The target is an ABM domain-containing protein.

Target sequence: MDINHGFHATMTAQPGKGDALVELLLNAPALSNSDCVVFLVGRSAANSDVVFVTEGWTSQEAHGRFFASEAAKAYIAQFGPLVDGDAQYVDEVPVGGKAAIK

Starting minibinder sequence: MIEEAIKLAEESIERLKRIYRENPELPPEEYYGFLEALNYVKRVLPIALPKGKVSKESIENMKNILRLMSDEKLFEKIIDEMIEILNELERQ

Here is the predicted structure of the unmutated complex.
Amino acid sequence: MDINHGFHATMTAQPGKGDALVELLLNAPALSNSDCVVFLVGRSAANSDVVFVTEGWTSQEAHGRFFASEAAKAYIAQFGPLVDGDAQYVDEVPVGGKAAIK
Amino acid sequence: MIEEAIKLAEESIERLKRIYRENPELPPEEYYGFLEALNYVKRVLPIALPKGKVSKESIENMKNILRLMSDEKLFEKIIDEMIEILNELERQ
């Protein structure tokens, strides 16, 4: 399955909420979406309250359809109390590479 | 027209932040949802700038997230204005 749209998020958890934020991300509805090919959650090695998400989607439009869904609405609402400040998002055009997530 | 829509999204985010500051009793969940919806629009529209046209599906997705995330009456006018300019983009 081809990856034609990348999406990256950087989020800082509220103090003491890092584990809860990671748990929410690892239960994302995106994980069961057939257009979501990559969903990798990482924590900054220097500051475990800083969380990174790397996503790969079959298209920008598929990512948009997910983001506009009722499941995503319910999911996104849960981030408000967990995230400190604004999340930082980047959309990208994947150009190549290797991904192996077990 | 895409640049105009991006500018409106930027202005709408600032209006949303101002409304939230003026209404501290609003649930943070609704504010965050509206903020994410407007930020989505602001982030997606520039992707279309090199091509000069926004795809029909992308416009529909943006309209859907604005309607879906926007349950609060205080934000309704902001959302309606944003949807109207997206409708104008669709007609190009």

All structures and binding outcomes described here come from computation, not from experiment.

The first trial makes the change M69L in helix 3 of the binder, where the methionine rests against target K73. Judged against the incumbent, at this point the starting design, M69L confers essentially no change in predicted binding and is not kept. The leucine has no lasting contact with the target, which suggests that the methionine's contact contributes little.

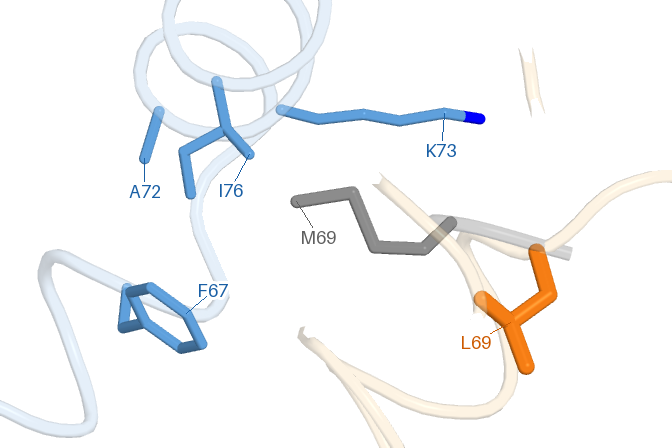
Binder change M69L, with the old side chain in gray, the new one in orange, and target F67, A72, K73 and I76 in blue. Throughout, dashed lines are the polar contacts of just the one model drawn; only those that persist from model to model count as bonds in the text.

Trial 2 shortens the neighboring binder residue with L68A. The leucine lies against target A68, S69, E70 and K73, and its backbone hydrogen-bonds to K73. The prediction amounts to a neutral change, and the incumbent stays. Alanine gives up the packing but retains the hydrogen bond, which requires no particular side chain.

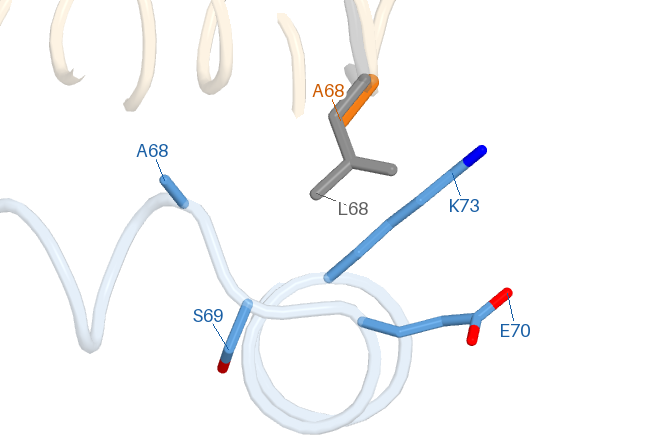
Binder change L68A beside target A68, S69, E70 and K73.

Trial 3 pairs L68V, at the same site, with E29R in helix 2, where the glutamate only grazes target A77. With both included, the binder is expected to track the incumbent closely, and neither is adopted. The arginine settles against target A77, while the valine keeps the backbone bond and side-chain contact with target K73. The added packing brings no evident benefit in this combination.

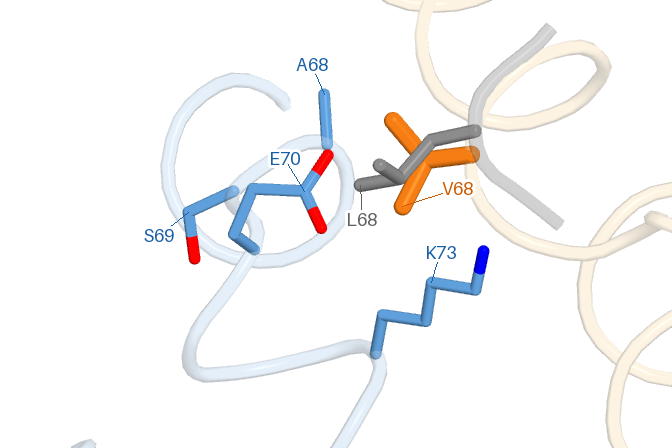
Binder change L68V from trial 3, with target A68, S69, E70 and K73.

Trial 4 again includes L68V, now with E29H replacing the glutamate near target A77. Relative to the incumbent, the pair leaves modelled binding about the same and is set aside. The histidine finds no stable partner, and the valine behaves as before. Arginine and histidine thus fare alike, implying that contact with target A77 counts for little here.

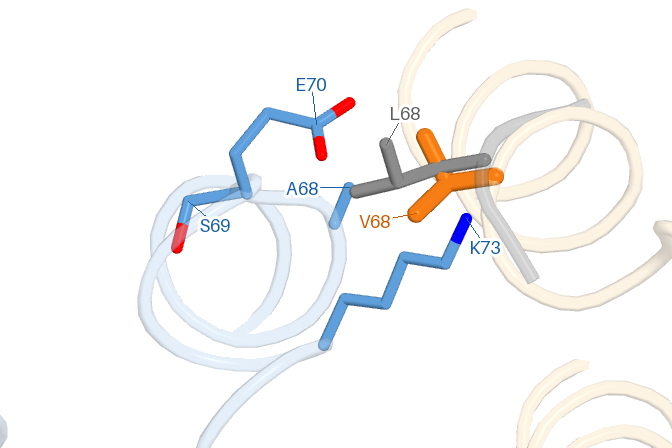
Binder change L68V from trial 4, with target A68, S69, E70 and K73.

Trial 5 introduces Y40W and R43V in helix 2. The binder's tyrosine hydrogen-bonds to target Q60 and lies against G64 and F67, while its arginine contacts target F7 and Y89 and forms a salt bridge with D91. The predicted result is a large setback, and the pair is rejected. The variant cannot be placed reliably on the target. Valine cannot form the salt bridge, and tryptophan may crowd the target helix, but the trial does not separate these effects.

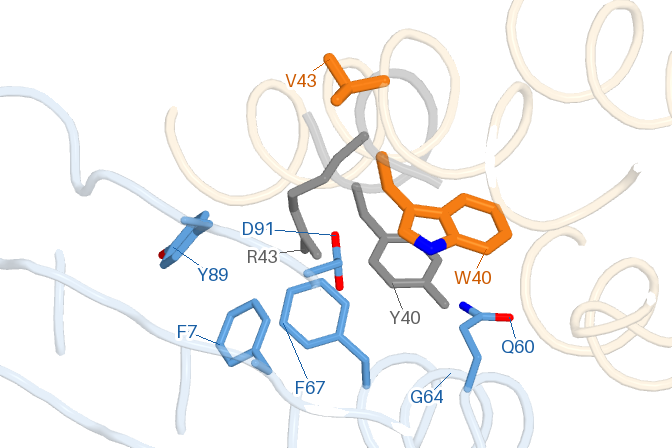
Binder changes Y40W and R43V laid onto the incumbent's pose, with target F7, Q60, G64, F67, Y89 and D91.

In trial 6, N61D alters a helix 3 asparagine that hydrogen-bonds to the backbone of target E61 and touches G64 and R65. A binder carrying it is predicted to perform much like the incumbent, which remains in place. Aspartate preserves the packing but, lacking an amide donor, loses the bond. Binder Y40 also loses its bond to target Q60, and binder E57 its packing against target R65. A new contact between binder I47 and target Q60 may partly compensate.

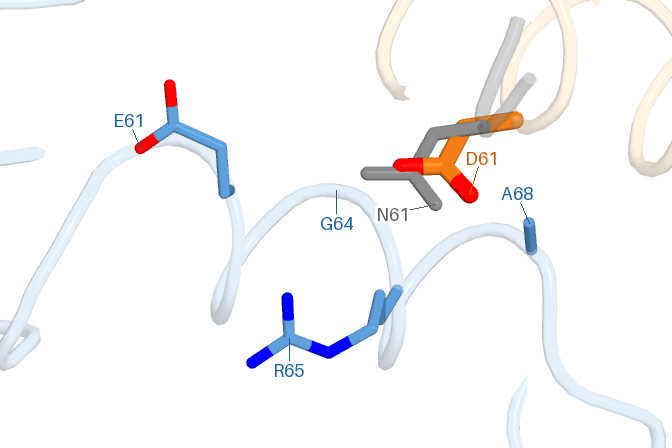
Binder change N61D near target E61, G64, R65 and A68.

Trial 7 combines K17A, at a helix 1 lysine that skims target D86, with R43E, at the arginine paired with target D91. Judged against the incumbent, these changes greatly diminish predicted binding and are discarded. No dependable arrangement of the complex emerges. Repulsion between the new glutamate and target D91 is a plausible cause, although a contribution from K17A cannot be excluded.

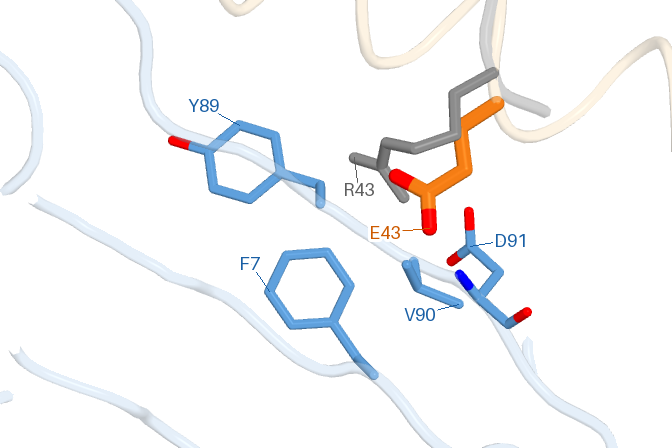
Binder change R43E laid onto the incumbent's pose, with target F7, Y89, V90 and D91.

Trial 8 tests L68V alone, replacing the leucine that spans target A68, S69, E70 and K73. The computed outcome is neutral, so leucine stays. Valine again holds only target K73, through packing and the backbone bond. Together with the alanine result, this suggests that the leucine's wider reach is dispensable.

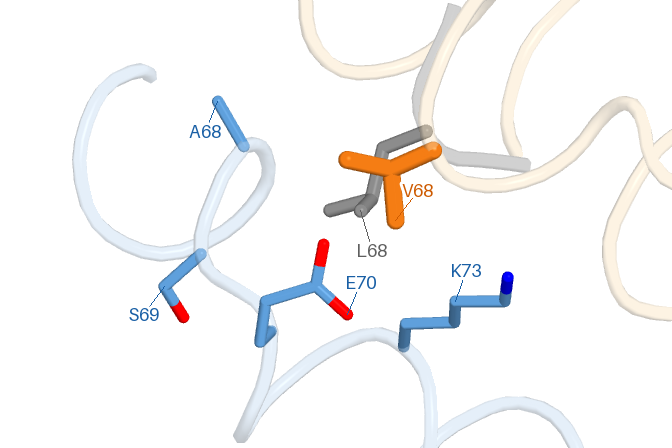
Binder change L68V alone, beside target A68, S69, E70 and K73.

Trial 9 makes Y32W in helix 2, where the tyrosine sits against target I76, F79 and G80. With this change, the binder is expected to outbind the incumbent, and it takes that design's place. Tryptophan keeps those contacts and also reaches target V83 and A87. Its larger ring system probably covers this nonpolar patch more fully, shielding more of it from water.

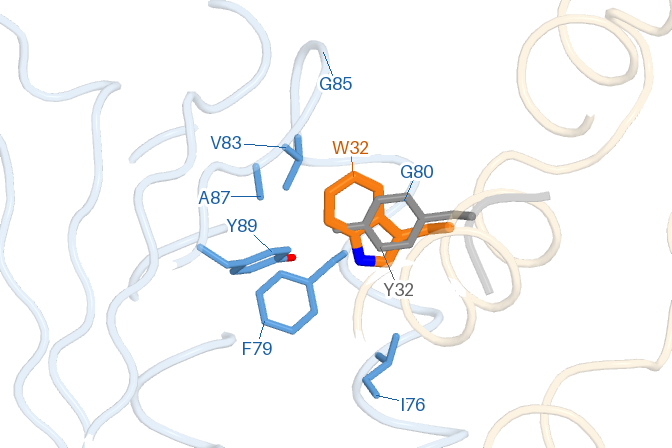
Binder change Y32W among target I76, F79, G80, V83, G85, A87 and Y89.

Trial 10 replaces two helix 2 glutamates through E30F and E36M. Binder E30 has no persistent target contact, whereas E36 lies against target I76 and Y89 and hydrogen-bonds to the latter. Compared with the incumbent, the pair confers much weaker predicted binding and is dropped. The variant's position on the target is uncertain. Loss of the bond to target Y89 is a reasonable explanation, but the new phenylalanine may also be responsible.

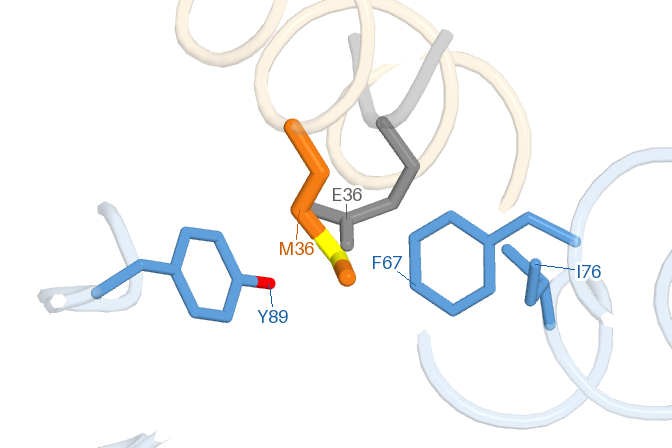
Binder change E36M laid onto the incumbent's pose, with target F67, I76 and Y89.

Trial 11 makes G33S and N39T, also in helix 2. The glycine lightly brushes target I76, and the asparagine has no regular partner on the target. The prediction is an improvement, and both changes are carried forward. The threonine now meets target Y89 and the serine just reaches target A77, while binder P28 loses contact with target G80, and binder E29 with target A77 and P81. Threonine's methyl group may suit the aromatic ring, and replacing glycine may steady the helix, but neither change is tested alone.

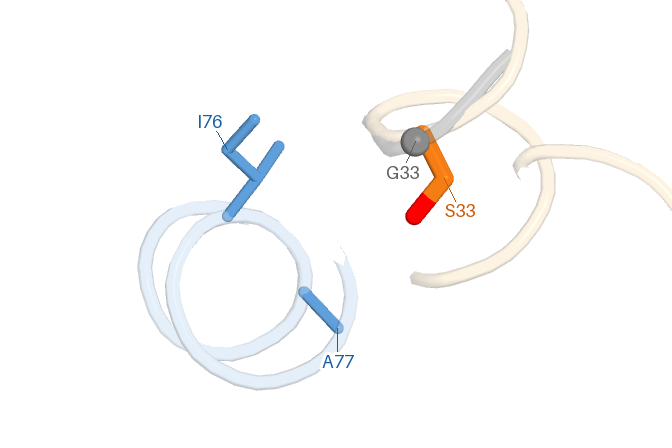
Binder change G33S near target I76 and A77.

Trial 12 combines I47T in helix 2 with S58N in helix 3. The isoleucine rests against target D91, and the serine hydrogen-bonds to target Q60. With both included, the binder is predicted to outbind the incumbent by a wide margin, and it becomes the new incumbent. The threonine hydrogen-bonds to target Q60, while the asparagine bonds to target Q60 and E61 and lies against the latter. Binder Y40 loses its bond to target Q60 but gains contact with H63, and binder R43 leaves target F7. The gain plausibly reflects a better polar network and the removal of a hydrophobic group from beside a charge, with credit belonging to the pair.

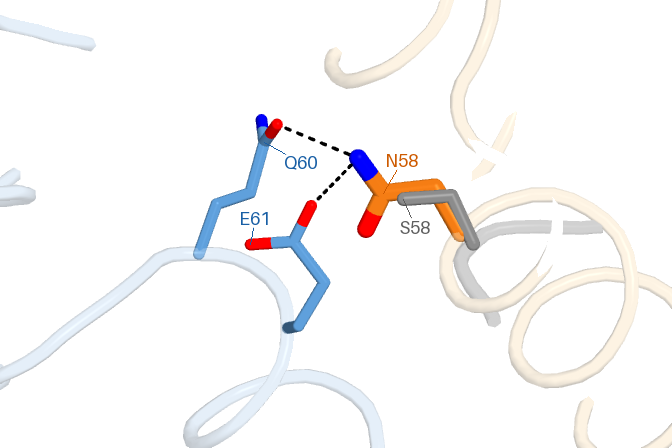
Binder change S58N with target Q60 and E61.

In trial 13, I79A trims a helix 4 residue that makes no sustained contact with the target. Judged against the incumbent, it confers improved predicted binding and is retained. The alanine is likewise away from the interface, yet binder P28 now touches target G80 and P81, and binder E29 also reaches P81. Binder Y31 and L35 lose a hydrogen bond and packing, respectively, with target D86. The helices may settle differently, but the contacts do not clearly explain the gain.

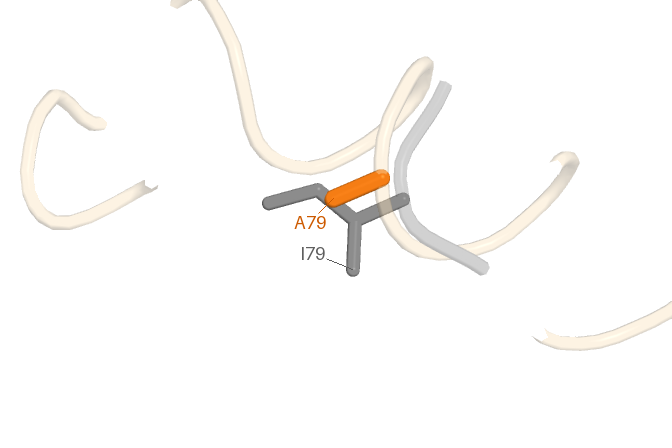
Binder change I79A, with no target residue close enough to be drawn.

Trial 14 makes E29A and V44T in helix 2, where the glutamate now lies against target A77 and P81 and the valine against target Q60. The modelled outcome is a setback, and neither is kept. Alanine only grazes target A77, and threonine scarcely meets Q60, although binder Y40 gains contact with target G64. Reduced packing at either site could account for the loss.

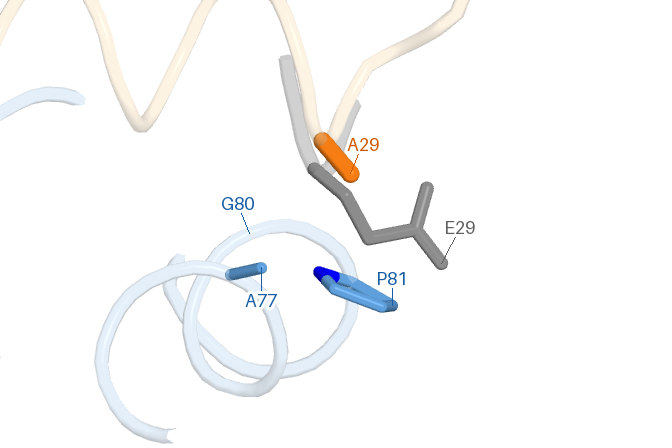
Binder change E29A near target A77, G80 and P81.

Trial 15 applies D71N to a binder loop residue that forms a salt bridge with target K73. With asparagine there, the binder is expected to stay level with the incumbent, which is retained. A hydrogen bond to the same lysine replaces the salt bridge, and binder Y40 picks up target G64. A negative charge therefore seems unnecessary at this position.

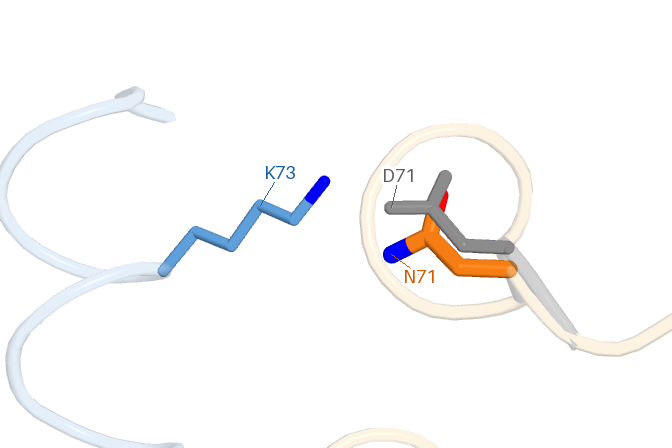
Binder change D71N beside target K73.

Trial 16 tests R43T, replacing the helix 2 arginine that lies along target Y89 and pairs with D91. Against the incumbent, it confers diminished predicted binding and is rejected. Threonine hardly reaches either residue, and a new contact between binder Y40 and target G64 does not make up the difference. This isolated change supports the inference that arginine's length and positive charge matter, consistent with trials 5 and 7.

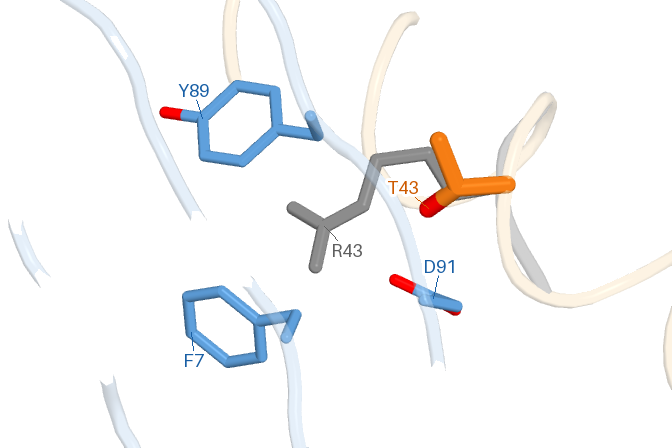
Binder change R43T with target F7, Y89 and D91.

Trial 17 joins Y31F in helix 2 to E57D in helix 3. The tyrosine has only marginal contact with target D86, while the glutamate touches target E61 and R65 and forms a salt bridge with the latter. In prediction this is a setback, so the incumbent stands. Phenylalanine has no steady partner, aspartate retains only target E61, and binder Y40 again gains target G64. The shorter acid probably cannot reach target R65, although removing the tyrosine hydroxyl may also matter.

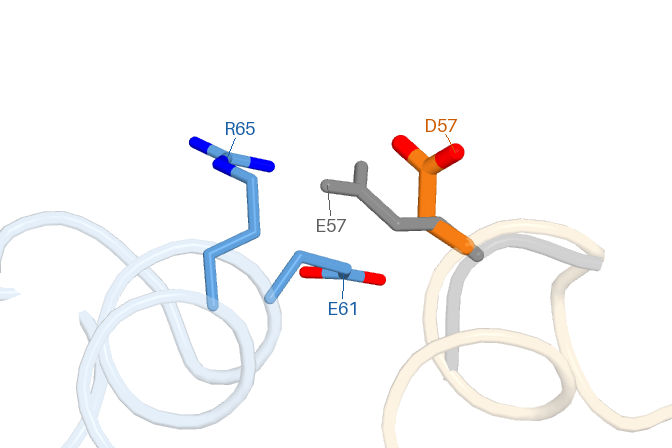
Binder change E57D beside target E61 and R65.

Trial 18 makes D71Y at the binder's loop aspartate, which is paired with target K73. With this change included, predicted binding follows the incumbent closely, and aspartate stays. Tyrosine leans against the lysine, apparently an adequate substitute for the salt bridge, much as asparagine's hydrogen bond is.

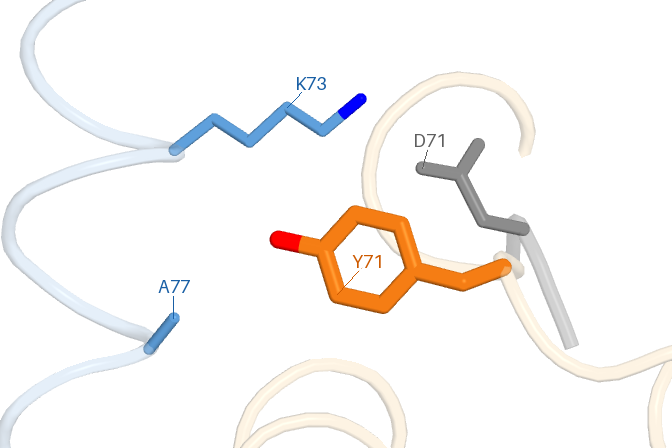
Binder change D71Y with target K73 and A77.

In trial 19, N61Q lengthens the helix 3 side chain that bonds to the backbone of target E61 and contacts G64 and R65. Judged against the incumbent, it weakens predicted binding and is not adopted. Glutamine keeps the packing but loses the bond. Binder Y40 gains target G64, but binder V44 and E57 lose packing against target Q60 and R65, respectively, and binder S55 loses its bond to target E61. Since N61D loses the same backbone bond without penalty in an earlier design, the likelier cause is that the extra length disturbs neighboring contacts.

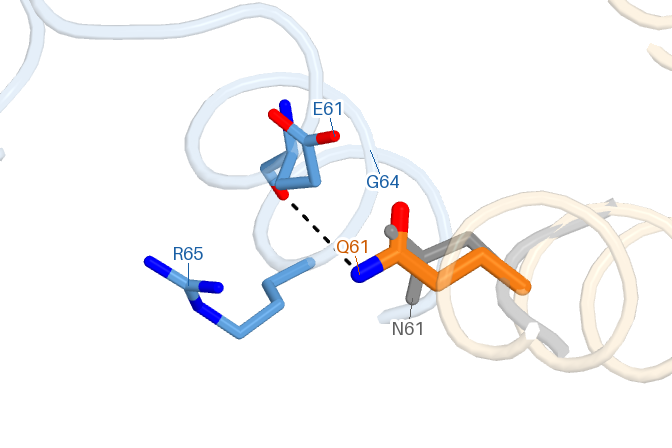
Binder change N61Q near target E61, G64 and R65.

The best design overall comes from trial 13 and carries Y32W, G33S, N39T, I47T, S58N and I79A. It is predicted to bind far better than the starting design, and its interface is modelled with confidence.

Final sequence: MIEEAIKLAEESIERLKRIYRENPELPPEEYWSFLEALTYVKRVLPTALPKGKVSKENIENMKNILRLMSDEKLFEKIADEMIEILNELERQ

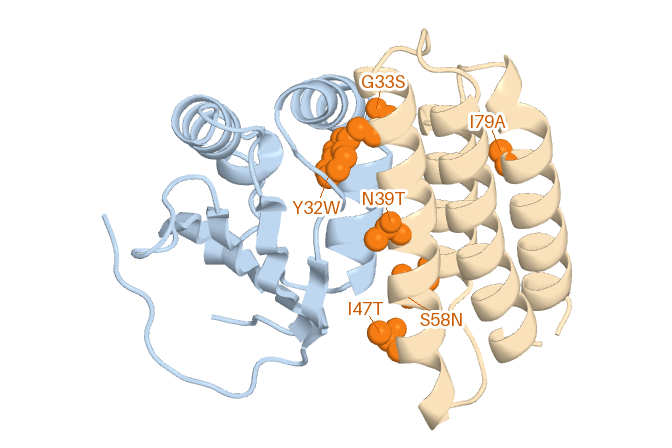
The whole final complex, with the target in pale blue, the binder in pale orange, and side chains that differ from the start as orange spheres.

The predictions favor a binder whose helices 2 and 3 combine hydrophobic coverage with well-placed polar groups. Binder position 32 is best served by a large aromatic, tryptophan, over target I76, F79, G80, V83 and A87, and position 43 by a long, positive arginine reaching target Y89 and D91. Position 61 suits asparagine, with similarly sized aspartate tolerated in the starting design. On the evidence of paired changes, the predictions also favor hydrogen-bonding T47 and N58 in the binder facing target Q60 and E61, binder E36 and T39 at target Y89 along with binder S33, binder Y40 against target H63 and F67, and binder E57 opposite target R65. Binder positions 68, 69 and 71, around target K73, tolerate every replacement tried.

The changes to avoid, by the same predictions, are shortening binder R43 or reversing its charge, and lengthening binder N61. Enlarging Y40, making E30 and E36 nonpolar, shortening E57, and reducing packing at E29 and V44 in the binder also warrant caution, although their individual costs remain unresolved.